Side-chain substitutions in an antibody Fv designed against a Rhizophagus ankyrin repeat protein

The starting design is an antibody Fv modelled against an ankyrin repeat protein from Rhizophagus, or possibly one domain of it. All structures and binding outcomes here are computed predictions, not experimental measurements.

Target sequence: MSSLTKYVRKGDLSSLRNYLTTIPIEEARKIINTPDIHGDTLIHFAARSHKKNILSFLIEDMGGNAMAVNIHGNFTL

Starting design: VH: EVQLVESGGGLVQPGGSLRLSCAASGFTISSYAMHWVRQAPGKGLEWVASINVSVGSTYYADSVKGRFTISADTSKNTAYLQMNSLRAEDTAVYYCARELRDGGGYFTGAFDYWGQGTLVTVSS VL: DIQMTQSPSSLSASVGDRVTITCRASQDTISLKAWYQQKPGKAPKLLIYSTRFLQSGVPSRFSGSRSGTDFTLTISSLQPEDFATYYCQQLDLYTMIWTFGQGTKVEIK

Predicted structure:
């Protein structure tokens, strides 16, 4: 988990993609959507770091929860 | 068994009004988003309106904004589409649909159960 | 105002053929993507959600993928029950607008 957070913060899509695509897709989706102890998912980190390419990968390719970053019912990046 | 049953379609003159109902069974709409999608005869699918019933958010296609209102009555487990100022181009089969929630309980933007549709004909 | 353009609009194929249907969005956005099958006189049936996830009960010969603004539905080996019209769908997460492609009719050769 901490390694994946580092990839997101650094904008290292290649390492993130390599890790998440070599495990079963349902397991990867669970990792992406599971909050840490502070309530933050990988999508929260990607949005706060303004990493659009990583957001796109996590949401559009890996089934990440798009609503994680919009607590008012609208998706706004 | 999840089922959606639309009703309220019919023949109406331009400028008229209709209210469509979507009675749901096998699940509780208060935990879901509900949608209306229409299909003109011989044509493709067109999204019309959506309601996230749990929070009350509503969304409309530009072609129907200001004329159509989507709503839900959780006590009747029913979604509605109030259609006012009807036009000939509103002629279509109207489907209601439920939004799929994935294995983690998240909304997907995709529609997993559909009704059989109700026909609305807007003609002089 | 995102347009979804499906290609081809129709195709003829034989049982056992590999079939690929493509949708292109007119603008690059972050979106949720789905594919539907519709047979005459029936409501659409969900095949694929979130680009590549197979809906429960859908055969594994169906798959979805994305490359940029293009996303595809593939049927690896066409079966007799697969002759239908297919629609792509997108939810644009910035606007909360759902858009369907115009449909692709798959006919028996």
């Amino acid at each position: 988990m901490s390694s994946l957070t580092k990839y997101v913060r650094k904008g290292d899509l290649s390492s993130l993609r390599n890790y998440l695509t070599t495990i079963p897709i349902e397991e990867a989706r669970k990792i992406i959507n599971t909050p840490d102890i502070h309530g933050d998912t990988l999508i929260h980190f990607a949005a706060r770091s303004h990493k659009k390419n990583i957001l796109s990968f996590l949401i559009e390719d890996m089934g990440g929860n798009a609503m994680a970053v919009n607590i008012h019912g609208n998706f706004t990046l | 068994e999840v089922q959606l049953v639309e009703s309220g379609g019919g023949l109406v003159q331009p400028g008229g009004s209709l209210r469509l109902s979507c009675a749901a069974s096998g699940f509780t709409i208060s935990s879901y988003a509900m949608h209306w999608v229409r299909q003109a005869p011989g044509k493709g699918l067109e999204w019309v309106a959506s309601i996230n019933v749990s929070v009350g958010s509503t969304y409309y296609a530009d072609s129907v904004k200001g004329r159509f209102t989507i709503s839900a009555d959780t006590s009747k487990n029913t979604a509605y589409l109030q259609m006012n100022s009807l036009r000939a181009e509103d002629t279509a089969v109207y489907y209601c649909a439920r939004e799929l929630r994935d294995g983690g309980g998240y909304f997907t933007g995709a529609f997993d159960y559909w009704g059989q549709g109700t026909l609305v004909t807007v003609s002089s | 105002d995102i347009q979804m353009t499906q290609s081809p609009s129709s195709l003829s194929a034989s049982v056992g053929d590999r079939v690929t249907i493509t949708c292109r969005a007119s603008q690059d956005t972050i979106s949720l993507k789905a594919w539907y099958q519709q047979k005459p006189g029936k409501a659409p049936k969900l095949l694929i959600y979130s680009t590549r996830f197979l809906q429960s009960g859908v055969p594994s010969r169906f798959s979805g993928s994305r490359s940029g603004t293009d996303f595809t539905l593939t049927i690896s080996s066409l079966q007799p029950e697969d002759f239908a019209t297919y629609y792509c769908q997108q939810l644009d997460l910035y606007t909360m607008i759902w858009t369907f492609g115009q449909g692709t009719k798959v006919e028996i050769k």

Numbering is sequential along each chain, and binder residues are marked VH or VL. The VL domain supplies most contacts, lying across the target's helical segments Ile25 to Asn33 and Lys52 to Met62. VL Ile30 rests on the second segment, VL Ser31, Lys33, Thr51 and Arg66 converge on target Glu60, and VL Arg52 and Phe53 reach target Ile25. CDR-H3 meets target Arg29, Asn33 and Asn65. Each variant is compared with the current lead, initially this design.

1. The first variant changes VL leucine 93 to phenylalanine in CDR-L3, where the leucine lies against target Ala66 and Phe75. The calculation disfavors it. No reliable binding arrangement emerges, perhaps because the larger, rigid ring does not fit the space.

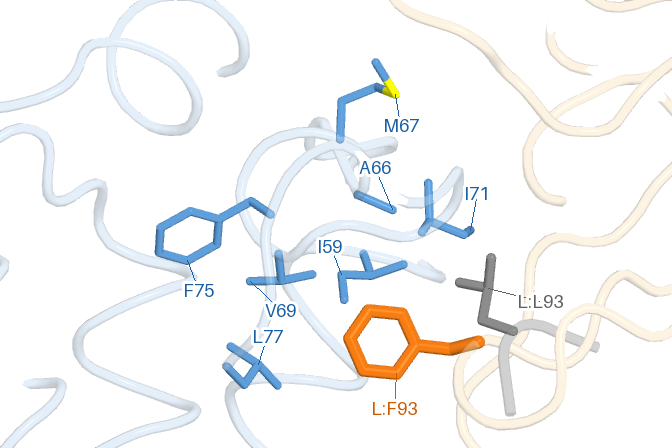
VL leucine 93 (gray) to phenylalanine (orange), with target residues including Ala66 and Phe75 in blue. The close-ups each come from a single predicted structure, whose polar contacts are dashed; a bond that most other predictions lack is treated as absent in the text.

2. In CDR-L2, VL serine 50 to isoleucine replaces a residue that only grazes target Glu60 and Gly63. Predicted binding is essentially unchanged, and the lead stands. The isoleucine settles against Gly63, but this added contact apparently brings no net benefit.

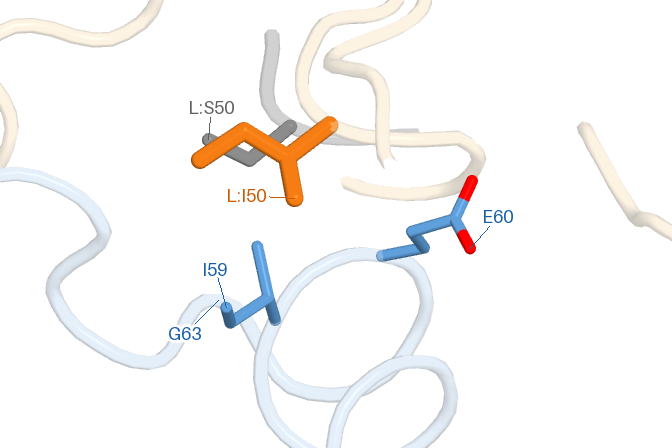
VL serine 50 to isoleucine, with target Ile59, Glu60 and Gly63.

3. VH tyrosine 106 to arginine alters a CDR-H3 residue that leans on target Asn33 and Asn65. The result is a predicted loss. The complex cannot be modelled with confidence, and one plausible cause is the new positive charge near target Arg29.

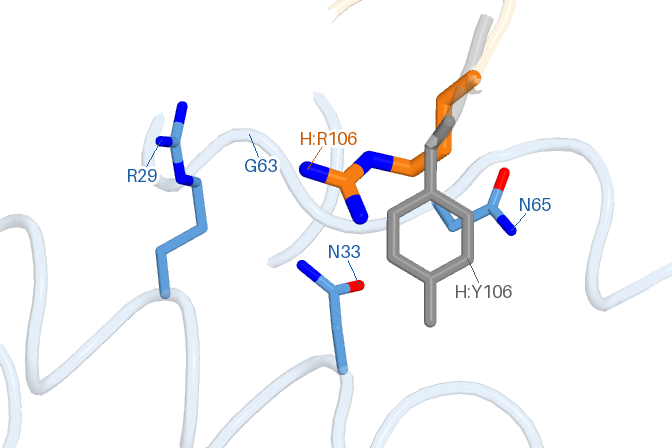
VH tyrosine 106 to arginine, with target Arg29, Asn33 and Asn65.

4. VL phenylalanine 53 to glutamate removes a CDR-L2 ring that touches target Ile25, Arg29, Met62 and Gly63. This variant is disfavored by the calculation. Its placement is uncertain, and a carboxylate is probably a poor replacement for a broad nonpolar face, even beside an arginine.

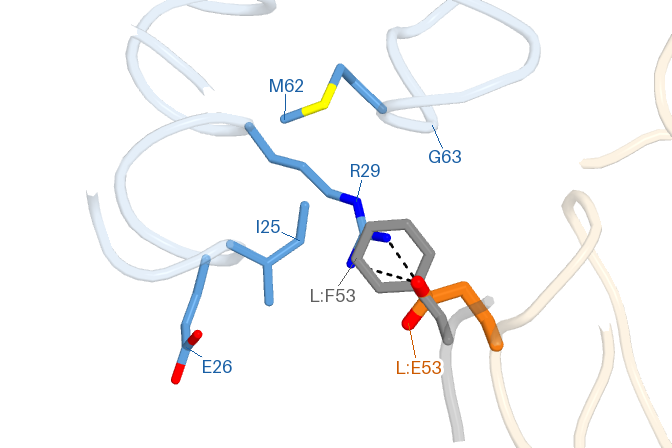
VL phenylalanine 53 to glutamate, with target Ile25, Arg29, Met62 and Gly63.

5. VL threonine 51 to glutamate changes a CDR-L2 residue that hydrogen-bonds to the backbone of target Glu60. A predicted loss follows. No dependable complex is obtained, possibly because a long, charged side chain cannot reproduce the threonine's close fit against the backbone.

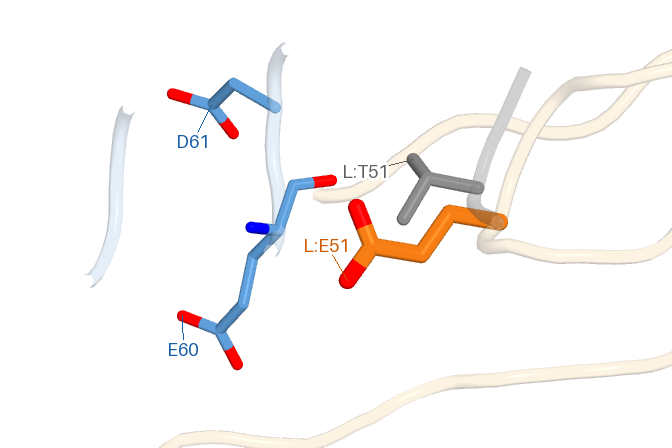
VL threonine 51 to glutamate, with target Glu60 and Asp61.

6. VL tyrosine 49 to glutamate alters a framework position just before CDR-L2, where the tyrosine only brushes target Arg29. The calculation favors the substitution, and this variant becomes the current lead. Glu49 forms a salt bridge with Arg29, and neighboring VL Ser50 gains a hydrogen bond to the same residue. Replacing a marginal contact with complementary charge likely explains the gain.

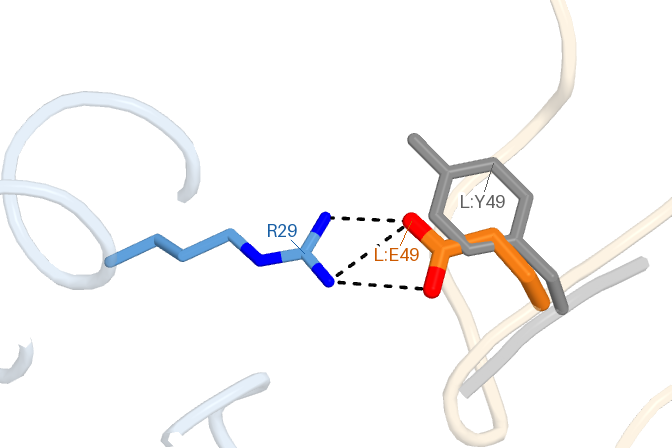
VL tyrosine 49 to glutamate, with target Arg29.

7. With VL Glu49 carried forward, VL serine 31 to histidine changes a CDR-L1 residue that hydrogen-bonds to target Glu60 through both backbone and side chain. The outcome is a predicted loss. Only the backbone bond survives, and VL Lys33 loses its salt bridge to Glu60. A new backbone hydrogen bond from VL Asp28 to target Lys52 apparently fails to offset this disturbance.

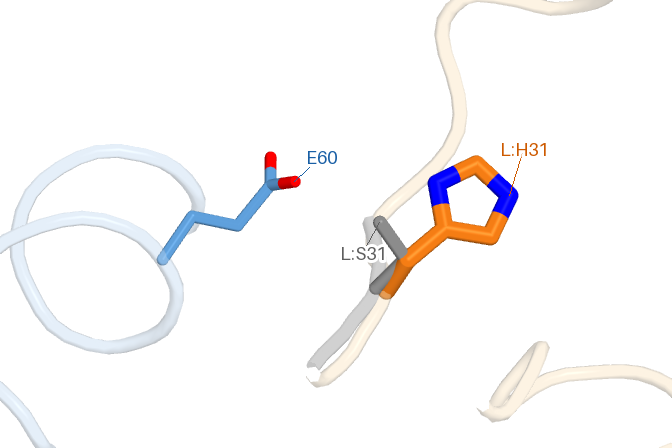
VL serine 31 to histidine, with target Glu60.

8. VL serine 31 to methionine replaces the same hydroxyl, bonded to target Glu60, with a flexible nonpolar chain. The calculation disfavors this variant. The backbone bond persists and the side-chain bond disappears, with no other contact reported lost, which suggests that the hydroxyl matters in its own right.

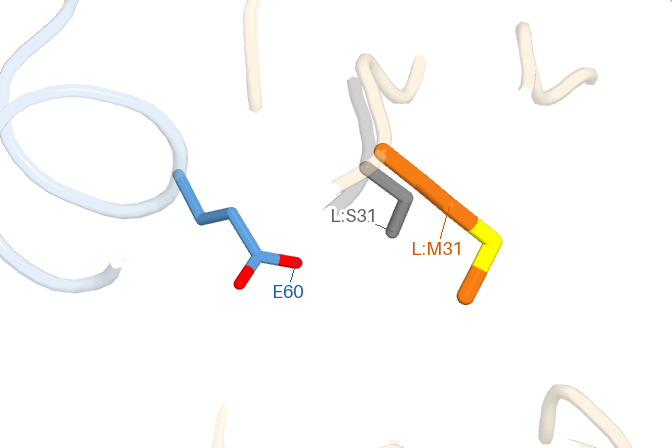
VL serine 31 to methionine, with target Glu60.

9. VL phenylalanine 53 to tyrosine adds a hydroxyl to a ring that, in the current lead, touches target Ile25, Glu26, Arg29, Met62 and Gly63. It registers as a predicted loss. The tyrosine gains a hydrogen bond to the Met62 backbone but gives up contact with Glu26 and Gly63. Accommodating the hydroxyl may shift the ring from its preferred seat.

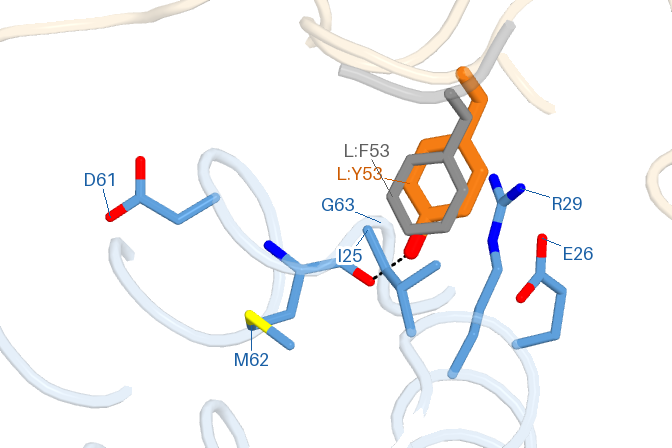
VL phenylalanine 53 to tyrosine, with target Ile25, Glu26, Arg29, Met62 and Gly63.

10. VL phenylalanine 53 to methionine offers a flexible hydrophobic chain to the same patch around target Ile25 and Met62. The predicted loss is large. The Fv no longer docks convincingly, suggesting that the site needs the flat shape of the phenyl ring as well as its nonpolar character.

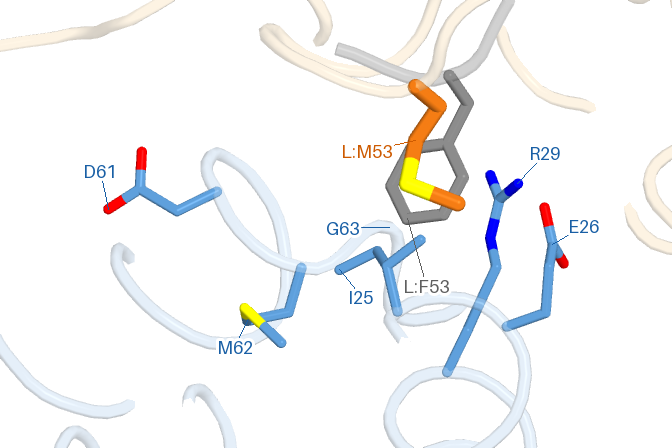
VL phenylalanine 53 to methionine, with target Ile25, Arg29, Met62 and Gly63.

11. VL threonine 51 to lysine puts a positive charge in place of the residue bonded to the backbone of target Glu60. The calculation strongly disfavors it. No trustworthy arrangement is found, despite the acidic Glu60 and Asp61 of the target nearby. Since both charges lose here, side-chain size and the threonine's hydrogen bond probably matter more than charge pairing.

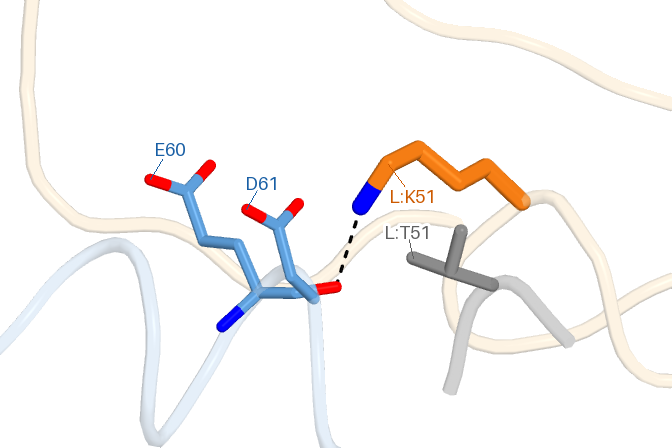
VL threonine 51 to lysine, with target Glu60 and Asp61.

12. In CDR-H2, VH valine 55 to serine changes a residue in marginal contact with target His72. The calculation shows no clear preference, so the lead is retained. The serine makes no persistent target contact, although VH Tyr106 now reaches target Met67. Position 55 appears to be peripheral.

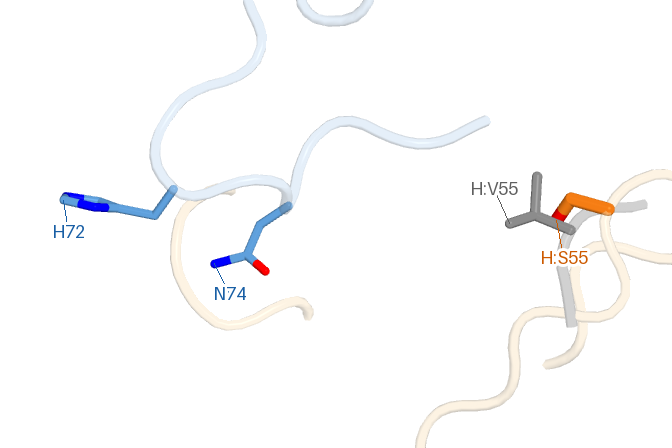
VH valine 55 to serine, with target His72 and Asn74.

13. VL serine 31 to aspartate exchanges the hydroxyl bonded to target Glu60 for a carboxylate. A large predicted loss results. The binding geometry becomes uncertain. Like histidine and methionine, aspartate presumably cannot replace the serine's bond, and it likely repels Glu60 as well.

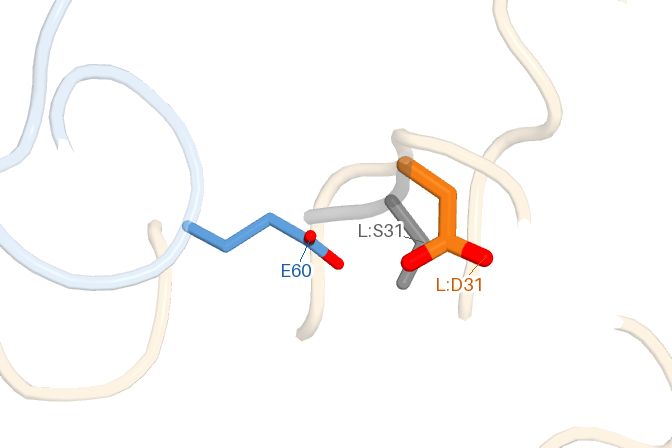
VL serine 31 to aspartate, with target Glu60.

14. VH tyrosine 106 to glutamate replaces the ring lying against target Asn33 and Asn65 with an acid. Predicted binding stays about level, and the lead is unchanged. The glutamate keeps only the Asn65 contact. The ring therefore seems dispensable, and negative charge may be tolerated because target Arg29 is close.

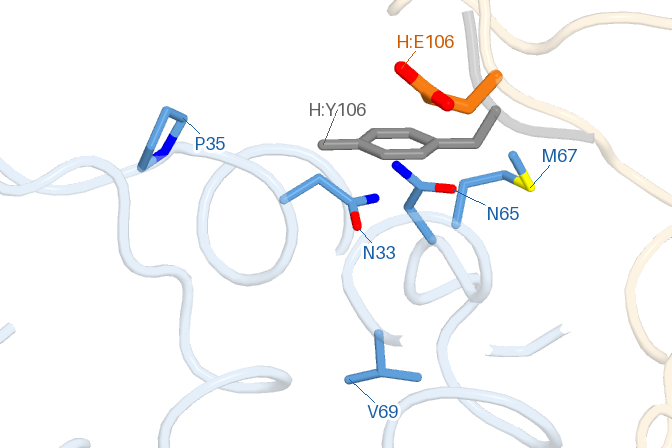
VH tyrosine 106 to glutamate, with target Asn33, Asn65 and Met67.

15. VH tyrosine 106 to isoleucine presents a branched aliphatic side chain where the ring meets target Asn33 and Asn65. This gives a predicted gain and becomes the current lead. The isoleucine keeps both contacts and adds one with target Arg29. A compact, uncharged group probably fits among these side chains better than the ring does, without the repulsion an arginine would risk.

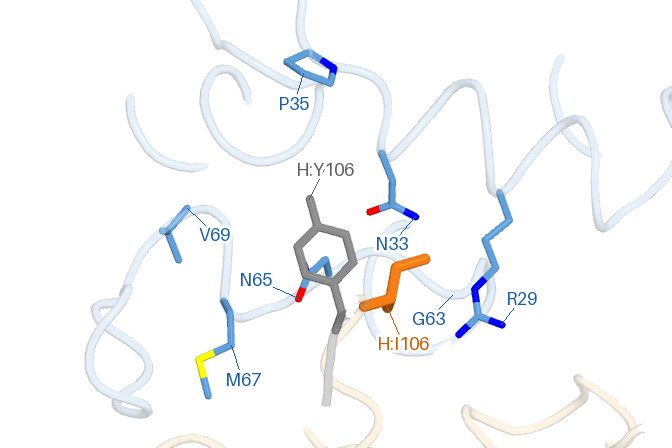
VH tyrosine 106 to isoleucine, with target Arg29, Asn33 and Asn65.

16. With VL Glu49 and VH Ile106 in place, VH aspartate 102 to alanine shortens a CDR-H3 residue that originally formed a salt bridge with target Arg29 but now scarcely reaches it. The variant is favored by the calculation and becomes the lead. The alanine also only skims Arg29, and VL Arg66 loses its salt bridge to target Glu60, so the contacts do not explain the gain. The aspartate may have become redundant once VL Glu49 engaged Arg29.

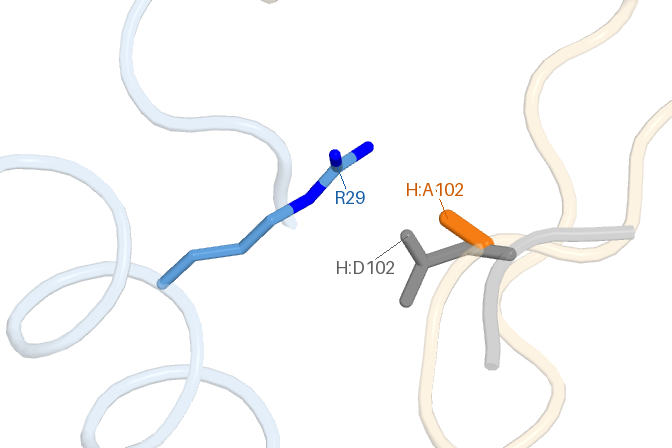
VH aspartate 102 to alanine, with target Arg29.

The best design combines VL tyrosine 49 to glutamate, VH tyrosine 106 to isoleucine and VH aspartate 102 to alanine. It shows a large predicted gain over the start, and its interface is modelled with confidence.

Final design: VH: EVQLVESGGGLVQPGGSLRLSCAASGFTISSYAMHWVRQAPGKGLEWVASINVSVGSTYYADSVKGRFTISADTSKNTAYLQMNSLRAEDTAVYYCARELRAGGGIFTGAFDYWGQGTLVTVSS VL: DIQMTQSPSSLSASVGDRVTITCRASQDTISLKAWYQQKPGKAPKLLIESTRFLQSGVPSRFSGSRSGTDFTLTISSLQPEDFATYYCQQLDLYTMIWTFGQGTKVEIK

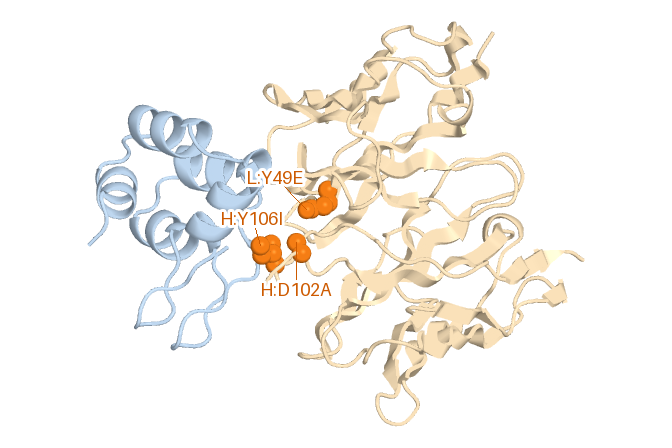
The whole final complex, with the target in pale blue, the binder in pale orange and the side chains that differ from the start as orange spheres.

The predictions favor a binder that engages three parts of this target. Around target Glu60, they favor short hydroxyl side chains at VL Ser31 and Thr51, accompanied by salt bridges from VL Lys33 to Glu60 and from VL Arg66 to target Asp61. On the patch around target Ile25, Met62 and Gly63, they favor an unmodified phenyl ring at VL Phe53. At target Arg29, they favor one well-placed acid, VL Glu49, supported by VL Ser50, with compact hydrophobic VH Ile106 spanning target Arg29, Asn33 and Asn65, and alanine preferred to a second acid at VH 102. VL Ile30 and Leu93 add nonpolar contact along the target's Leu55 to Glu60 segment and at its Ala66, respectively.

The calculation argues against larger or charged residues at VL 31 and 51, glutamate, tyrosine or methionine at VL 53, phenylalanine at VL 93 and arginine at VH 106. The predicted gains come from positions around target Arg29, while every substitution tried at VL 31, 51 and 53 is disfavored.